An antibody at this site has to handle mixed chemistry: a helix sets oily side chains beside charges of both signs, and the strand that follows exposes backbone groups able to form hydrogen bonds. The target is a cyclic nucleotide-binding domain-containing protein from Muribaculaceae. All structures and effects on binding here are computed estimates, not measurements.

Target sequence: MAQFNLYDSLIDLSMIKSYCREKGSLCLYAKEEHFVQQGEVGKYLGVVESGYFKYQVITSSGKEAVVGFAFEGEIVVDFYNSYNRCPSEITIKAGSASSVSQIRISEARELINTTFDGNLSSLNGILFNEIYVRYLELYRKTPTERYIDLINQYPQIFDIVSLRDIASYLLITPVYLSRIRKIIAINTGE

Starting antibody Fv: VH: QVQLVQSGAEVKKPGASVKVSCKGSGYDFKYKTVHWVRQAPGQRLEWIGEIFPAIRETKYNQKFKGRVTLTVDISASTAYMELSSLRSEDTAVYYCARYGFIRGSGLAIWGQGTLVTVSS VL: DVVMTQSPLSLPVTPGEPASISCRSSQSVQNSFGRNYLNWYLQKPGQSPQLLIYGASNRHSGVPDRFSGSGSGTDFTLKISRVEAEDVGVYYCMQNFHSPDTFGQGTKVEIK

The predicted pose of the binder on its target:
Amino acid sequence: MAQFNLYDSLIDLSMIKSYCREKGSLCLYAKEEHFVQQGEVGKYLGVVESGYFKYQVITSSGKEAVVGFAFEGEIVVDFYNSYNRCPSEITIKAGSASSVSQIRISEARELINTTFDGNLSSLNGILFNEIYVRYLELYRKTPTERYIDLINQYPQIFDIVSLRDIASYLLITPVYLSRIRKIIAINTGE
Amino acid sequence: QVQLVQSGAEVKKPGASVKVSCKGSGYDFKYKTVHWVRQAPGQRLEWIGEIFPAIRETKYNQKFKGRVTLTVDISASTAYMELSSLRSEDTAVYYCARYGFIRGSGLAIWGQGTLVTVSS
Amino acid sequence: DVVMTQSPLSLPVTPGEPASISCRSSQSVQNSFGRNYLNWYLQKPGQSPQLLIYGASNRHSGVPDRFSGSGSGTDFTLKISRVEAEDVGVYYCMQNFHSPDTFGQGTKVEIK
């Protein structure tokens, strides 16, 4: 099963996803509706049942920049800030009409503590490493190499997410992304 | 083929206990809540309680508090309902059931039922 | 406990005609995001209950499209557009928003 977020394959999240589904509330989100707004303390953790969510920040020019996604079957949360009762530094909002099986963050905190026996060091290490590697890739790789990594990791993204938002995630313009895609399609016969 | 298969009919005297089993197959048993529901002859369905096997978290209908115990054996993929201090009004068909996918999608999978008869 | 009240309790029908069953809850079974935790079951003679409708209006997989559910909050309806002989049995509404989960009295649908 292809997953966008690599930590989902490194951490056994079956317990918390199942708890959300069995005990949580099914909540509906219209396109552009907020799961968490920047500056607010996140109240929920959930698993995406349909649709998808995008993670955003506001750039210095006042525009929105996409920094991540949560797709169907993946956890949606600003984990670090919500777990620590800190205001979110990002906005998470529905990219399309979506549904989430969600629980309150206080319930999630109890489950996570139980699941990891109070030892969050390995969980935090996995999450940090994923972010650290992505940070380094912005300096190490060309936009074409980052695009290739993306389609190898989660090829269905172009059926789900707009070209504009994918380009924002890759830190390039939509025109540049279209050019990269055309060149790669010619060279692979795709 | 997700299935719940229950133990056979039981005849008990008042004051005894009964333990009904429910074996789940075709899915990951520890991550699906097992619900117990009963139906006395000619009566409506009545929810008894539930158990989430992975953490053995139980919730009981207060009507049965003190008389019902829900347990699981994860290695055998089996849930158990034990009802003690039986009375004639406990004569019923006892079902196990689970949600289809999520809580909001209702109890889609039901066992075949276990008739428990309490008579002197 | 949330009381679920069905009407009618007995519903003799002629095959090919419509049928309608009402269910009222003593408290709202709708969450703050608009989801209704109201389900409909059919119990055919000698069988376990089978799920027909969940979330007030969603047909469970394999349920014929002659079955439809509607309503919100406290008032819900199950409709059968054209009753068939295999539709006989007792219909139950059930809420799973408030603990404990509770069922209606049942509506016995039979061919007259």

Numbering runs sequentially along each chain, and binder residues are marked VH or VL. At the start, VH covers the target helix from Ser14 to Lys23, while VL CDR-L1 meets the strand at target Leu26 and Cys27. Each mutant is made from and compared with the working design, the best so far.

Does VL p.Phe33Val strengthen the predicted hold on the target? No, predicted binding weakens. VL Phe33, in CDR-L1, rests against target Cys27. The valine mutant cannot be placed reliably, so its contacts offer no explanation. The working design stays as it is.

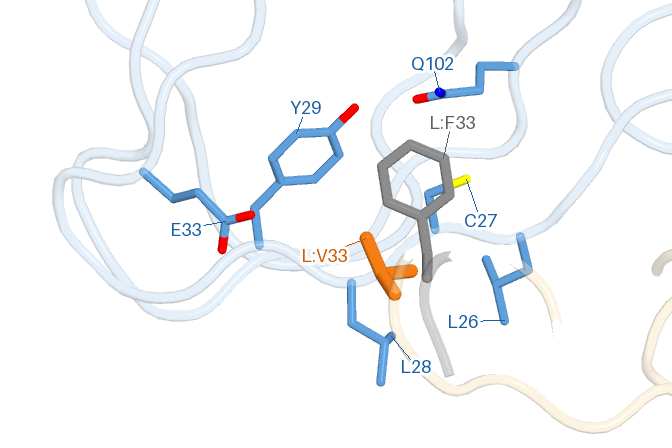
VL p.Phe33Val is shown near target Leu26, Cys27 and Leu28, with the old side chain gray, the new one orange and target residues blue. Dashes in these pictures mark polar contacts in a single prediction; the text goes by what most predictions agree on, which may be fewer bonds.

Would you expect VL p.Phe33Val/p.Tyr37Met to destabilise the complex? Yes, it is likely destabilised, and the pair is dropped. Besides repeating the valine, this mutant replaces VL Tyr37, which hydrogen-bonds to the backbone of target Leu26. Methionine has no hydroxyl to offer, but the pose is uncertain and its share of the loss is unclear.

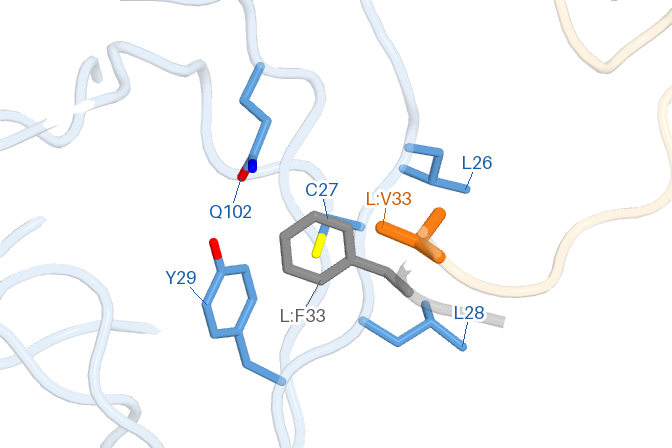
VL p.Phe33Val, one substitution of the pair, appears beside target Leu26, Cys27 and Leu28.

Could VH p.Ile55Ser/VL p.Tyr37Glu boost predicted affinity? No, binding is expected to fall sharply, and neither is kept. VH Ile55, in CDR-H2, lies against target Met15 and Tyr19, a largely oily patch that small, polar serine probably covers poorly. The VL tyrosine that bonds to target Leu26 goes too. No dependable pose emerges, and this mutant alone cannot divide the blame.

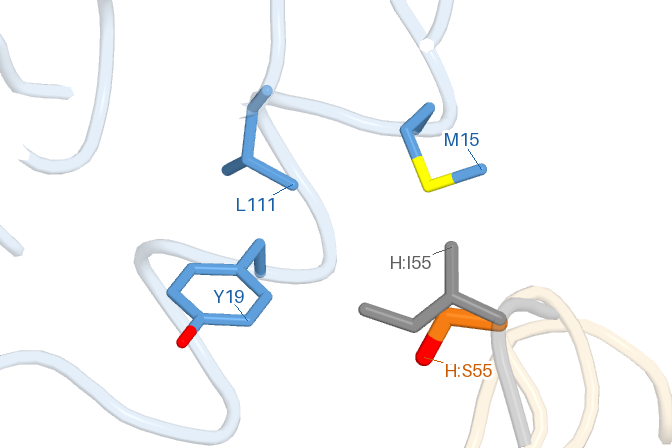
VH p.Ile55Ser is laid onto the working design's pose beside target Met15, Tyr19 and Leu111.

Could VL p.Phe33Ser give a tighter modelled hold? Yes, the hold is predicted to tighten. Serine keeps phenylalanine's contact with target Cys27, adds contact with Leu28 and hydrogen-bonds to the Leu28 backbone. Since valine fares worse here, the hydroxyl probably matters more than simply shedding the ring. This mutant becomes the working design.

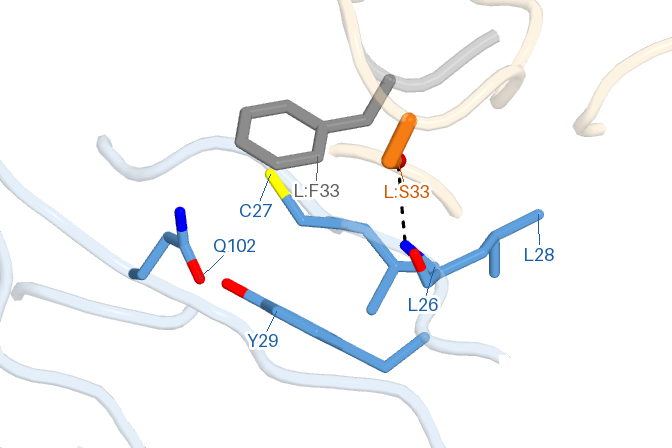
VL p.Phe33Ser is shown with target Leu26, Cys27, Leu28 and Tyr29.

Does VH p.Ile102Val/VL p.Asn31Leu strengthen predicted binding? No, it weakens it greatly, and the pair is dropped. VH Ile102, in CDR-H3, touches target Arg21 and Leu26, while VL Asn31 hydrogen-bonds to target Ser25 and the Leu26 backbone. Valine is shorter, and leucine's side chain cannot make those bonds. Either could matter, as the mutant has no trustworthy pose.

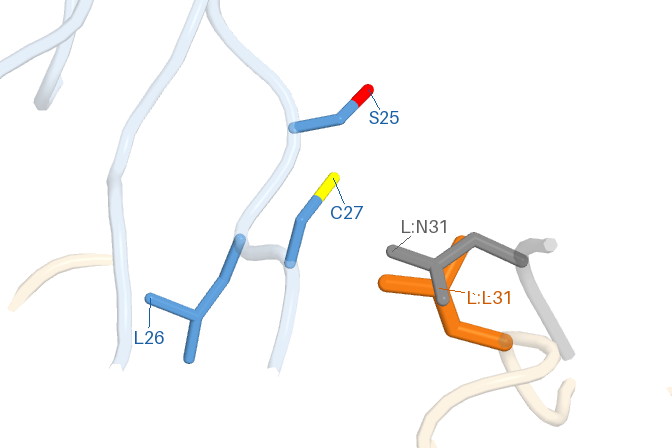
VL p.Asn31Leu appears beside target Ser25, Leu26 and Cys27.

Would you expect VH p.Phe101Arg/VL p.Ser33Ile to destabilise the complex? Yes, it is predicted to be far less stable, so neither is kept. VH Phe101 lies against target Arg21; arginine there forms a salt bridge with target Glu49 but brings a like charge near Arg21. VL Ile33 still touches target Cys27 and Leu28 but loses serine's bond to the backbone. Repulsion, the missing bond or both may be responsible.

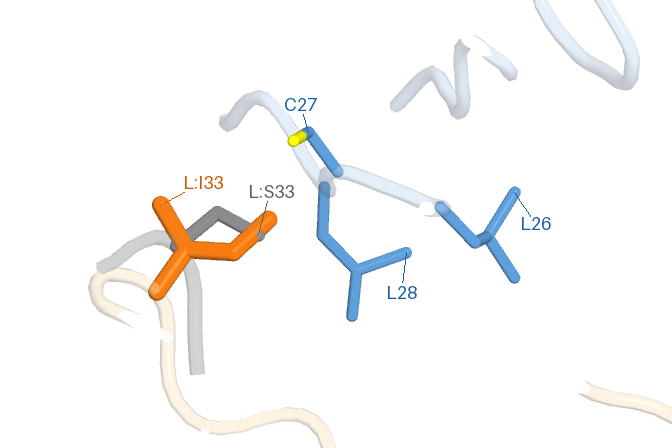
VL p.Ser33Ile is drawn with target Leu26, Cys27 and Leu28.

Could VH p.Glu50Arg boost computed affinity? No, binding is expected to drop steeply. VH Glu50, in CDR-H2, forms a salt bridge with target Lys23. The mutant's placement is uncertain, but reversing the charge plausibly turns attraction into repulsion. Glutamate stays.

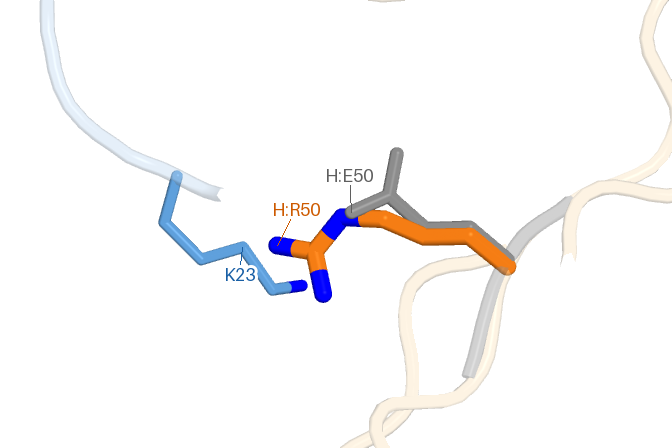
VH p.Glu50Arg is overlaid on the working design's pose near target Lys23.

Could VL p.Arg35Val tighten the modelled grip? Yes, a tighter grip is predicted, and valine joins the working design. This CDR-L1 position shifts its contact from target Leu26 to Leu28. A compact, uncharged side chain may suit these leucines better. The gain comes even though VH Arg103 loses a hydrogen bond to the backbone of target Lys23.

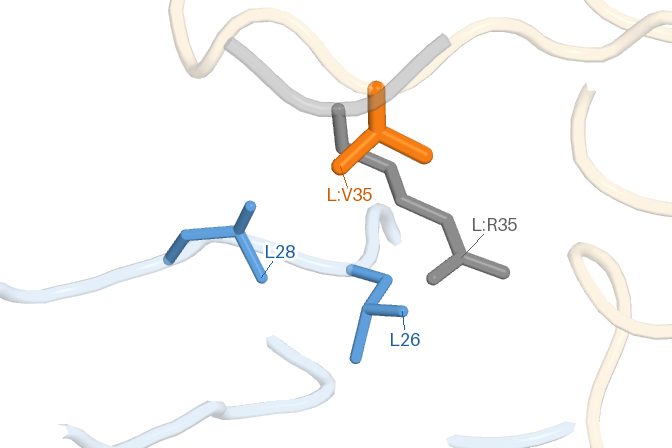
VL p.Arg35Val is shown near target Leu26 and Leu28.

Does VH p.Phe101Arg/p.Ile102Asn strengthen the predicted hold? Yes, it does, and both enter the working design. VH Phe101 lies against target Arg21 and Glu49, whereas arginine only grazes these and Glu22. VH Asn102 keeps isoleucine's contact with target Arg21, gives up Leu26 and hydrogen-bonds to Glu49. That bond is a plausible source of the gain, but neither substitution is tested alone.

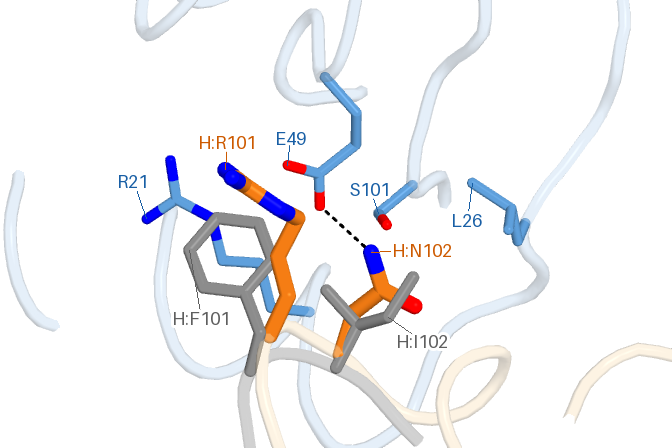
VH p.Phe101Arg/p.Ile102Asn appears with target Arg21, Leu26, Glu49 and Ser101.

Would you expect VH p.Arg103Trp to destabilise the complex? Yes, severe destabilisation is predicted, so arginine stays. VH Arg103 pairs backbone to backbone with target Arg21 and also hydrogen-bonds to the Gly24 backbone. A broad, rigid indole may not fit where flexible arginine does, though no reliable pose confirms this.

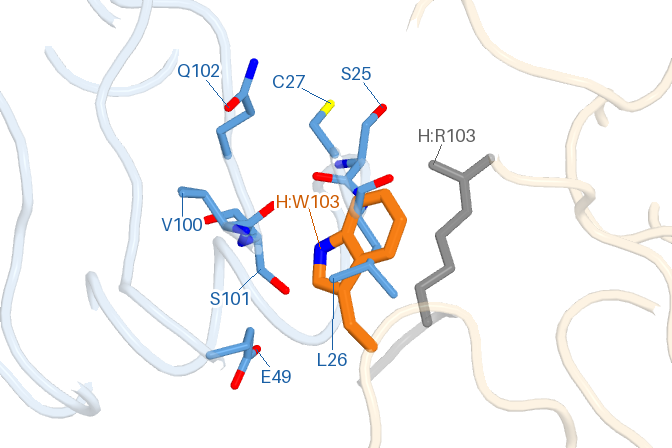
VH p.Arg103Trp is laid onto the working design's pose near target Ser25, Leu26, Cys27 and Glu49.

Could VH p.Ile55Phe boost predicted affinity? No, it likely reduces binding, and isoleucine stays. The ring retains isoleucine's contacts with target Met15 and Tyr19 and also reaches Leu111 and Thr114. These contacts do not explain the loss; touching more of the target need not improve a design.

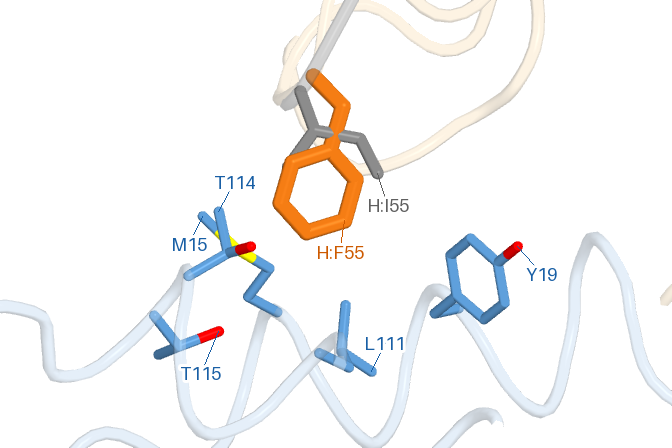
VH p.Ile55Phe is drawn among target Met15, Tyr19, Leu111 and Thr114.

Could VH p.Tyr99Pro give a tighter computed hold? No, a looser one is predicted, so tyrosine stays. VH Tyr99 rests against target Glu22, which proline scarcely reaches. Elsewhere, VH Glu57 loses its hydrogen bond and packing with target Tyr19, VH Arg103 loses its bond to target Gly24, and VH Arg101 nears the like charge of target Arg21. Proline may reshape CDR-H3, at a cost that added packing on target Met15 and Leu26 does not repay.

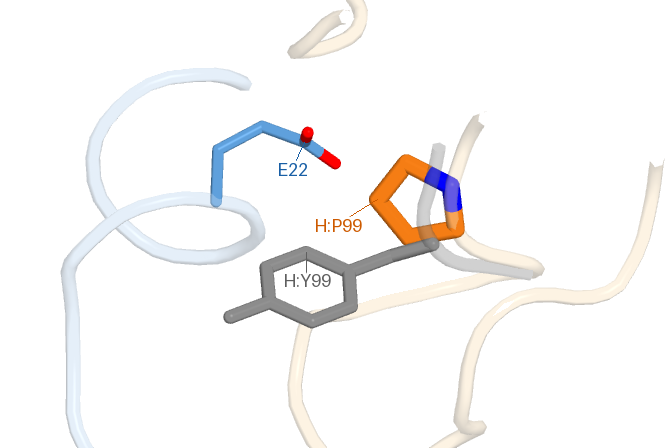
VH p.Tyr99Pro is shown beside target Glu22.

Does VL p.Tyr37Glu strengthen predicted binding? No, it stays roughly where it is, and the working design keeps tyrosine. Glutamate gives up the bond to the target Leu26 backbone and only brushes Ser25. VL Ser33 loses its packing on target Leu28, while VH Arg103 regains its bond to the target Lys23 backbone, perhaps compensating. This points to VH p.Ile55Ser as the costlier half of the earlier pair, although the background has since changed.

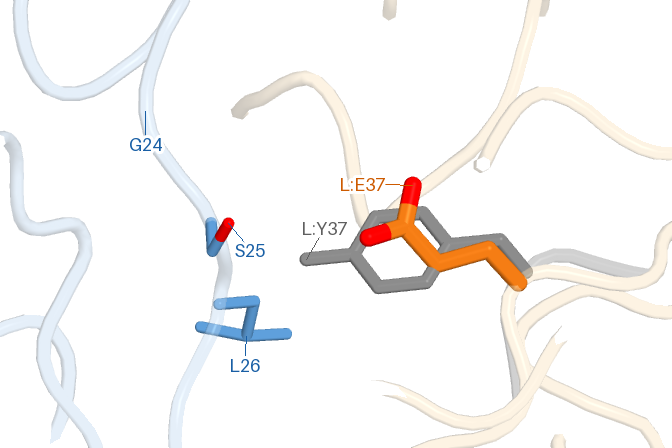
VL p.Tyr37Glu appears near target Gly24, Ser25 and Leu26.

Would you expect VH p.Tyr31Ile to destabilise the complex? No, predicted stability stays about the same. In CDR-H1, VH Tyr31 covers target Ser14, Met15 and Ser18. Isoleucine keeps the latter two, and its backbone hydrogen-bonds to Ser18. VH Phe52 and VH Ile55 shift their packing, and VH Arg101 approaches target Arg21. Gains and losses seem to cancel, and the substitution is not kept.

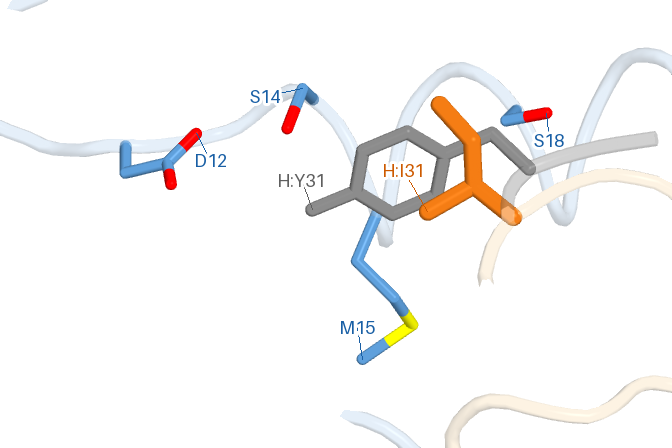
VH p.Tyr31Ile is drawn with target Asp12, Ser14, Met15 and Ser18.

Could VH p.Ala54Val/p.Tyr99Asn boost modelled affinity? No, binding likely stays level, and neither is kept. VH Val54 settles against target Met15, which alanine hardly touches, and VH Asn99 replaces packing on target Glu22 with a hydrogen bond. VL Val35 also gains contact with target Leu26. Possibly offsetting this, VH Glu57 lets go of target Tyr19 and VH Arg103 loses its bond to target Gly24.

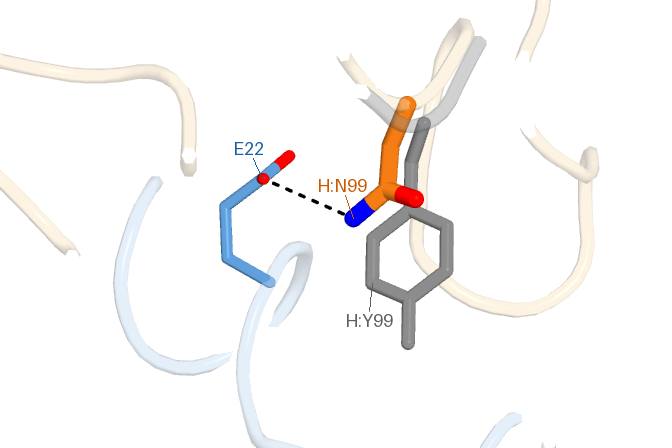
VH p.Tyr99Asn is shown next to target Glu22.

The best design of the series carries VH p.Phe101Arg/p.Ile102Asn and VL p.Phe33Ser/p.Arg35Val. It is predicted to bind far better than the start, with a confidently modelled interface.

Its sequence: VH: QVQLVQSGAEVKKPGASVKVSCKGSGYDFKYKTVHWVRQAPGQRLEWIGEIFPAIRETKYNQKFKGRVTLTVDISASTAYMELSSLRSEDTAVYYCARYGRNRGSGLAIWGQGTLVTVSS VL: DVVMTQSPLSLPVTPGEPASISCRSSQSVQNSSGVNYLNWYLQKPGQSPQLLIYGASNRHSGVPDRFSGSGSGTDFTLKISRVEAEDVGVYYCMQNFHSPDTFGQGTKVEIK

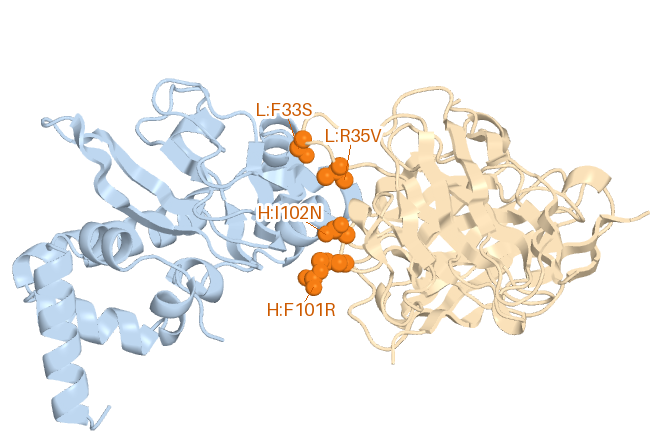
The whole final complex shows the target in pale blue, the binder in pale orange and side chains that differ from the start as orange spheres.

Along the helix, the predictions favor hydrophobic cover from VH Tyr31, Phe52 and Ile55 over target Met15, Ser18 and Tyr19. Isoleucine serves about equally at VH position 31, but VH position 55 prefers it to phenylalanine and probably to serine. The charges take complementary partners: VH Lys32, aided by the hydrogen bonds of VH Thr33, meets target Glu22, while VH Glu50 and Glu57 meet target Lys23. In CDR-H3, the favored design has VH Arg103 bonding to the target backbone and, alongside VH Arg101, a polar VH Asn102 reaching target Glu49.

Along the strand, the predictions favor small hydrogen-bonding side chains, VL Ser33 and probably VL Asn31, facing the target backbone, with compact VL Val35 against target Leu28. VL position 37 tolerates tyrosine or glutamate. The predictions argue against charge reversal at VH position 50, proline at VH position 99, tryptophan at VH position 103 and oily side chains at VL position 33.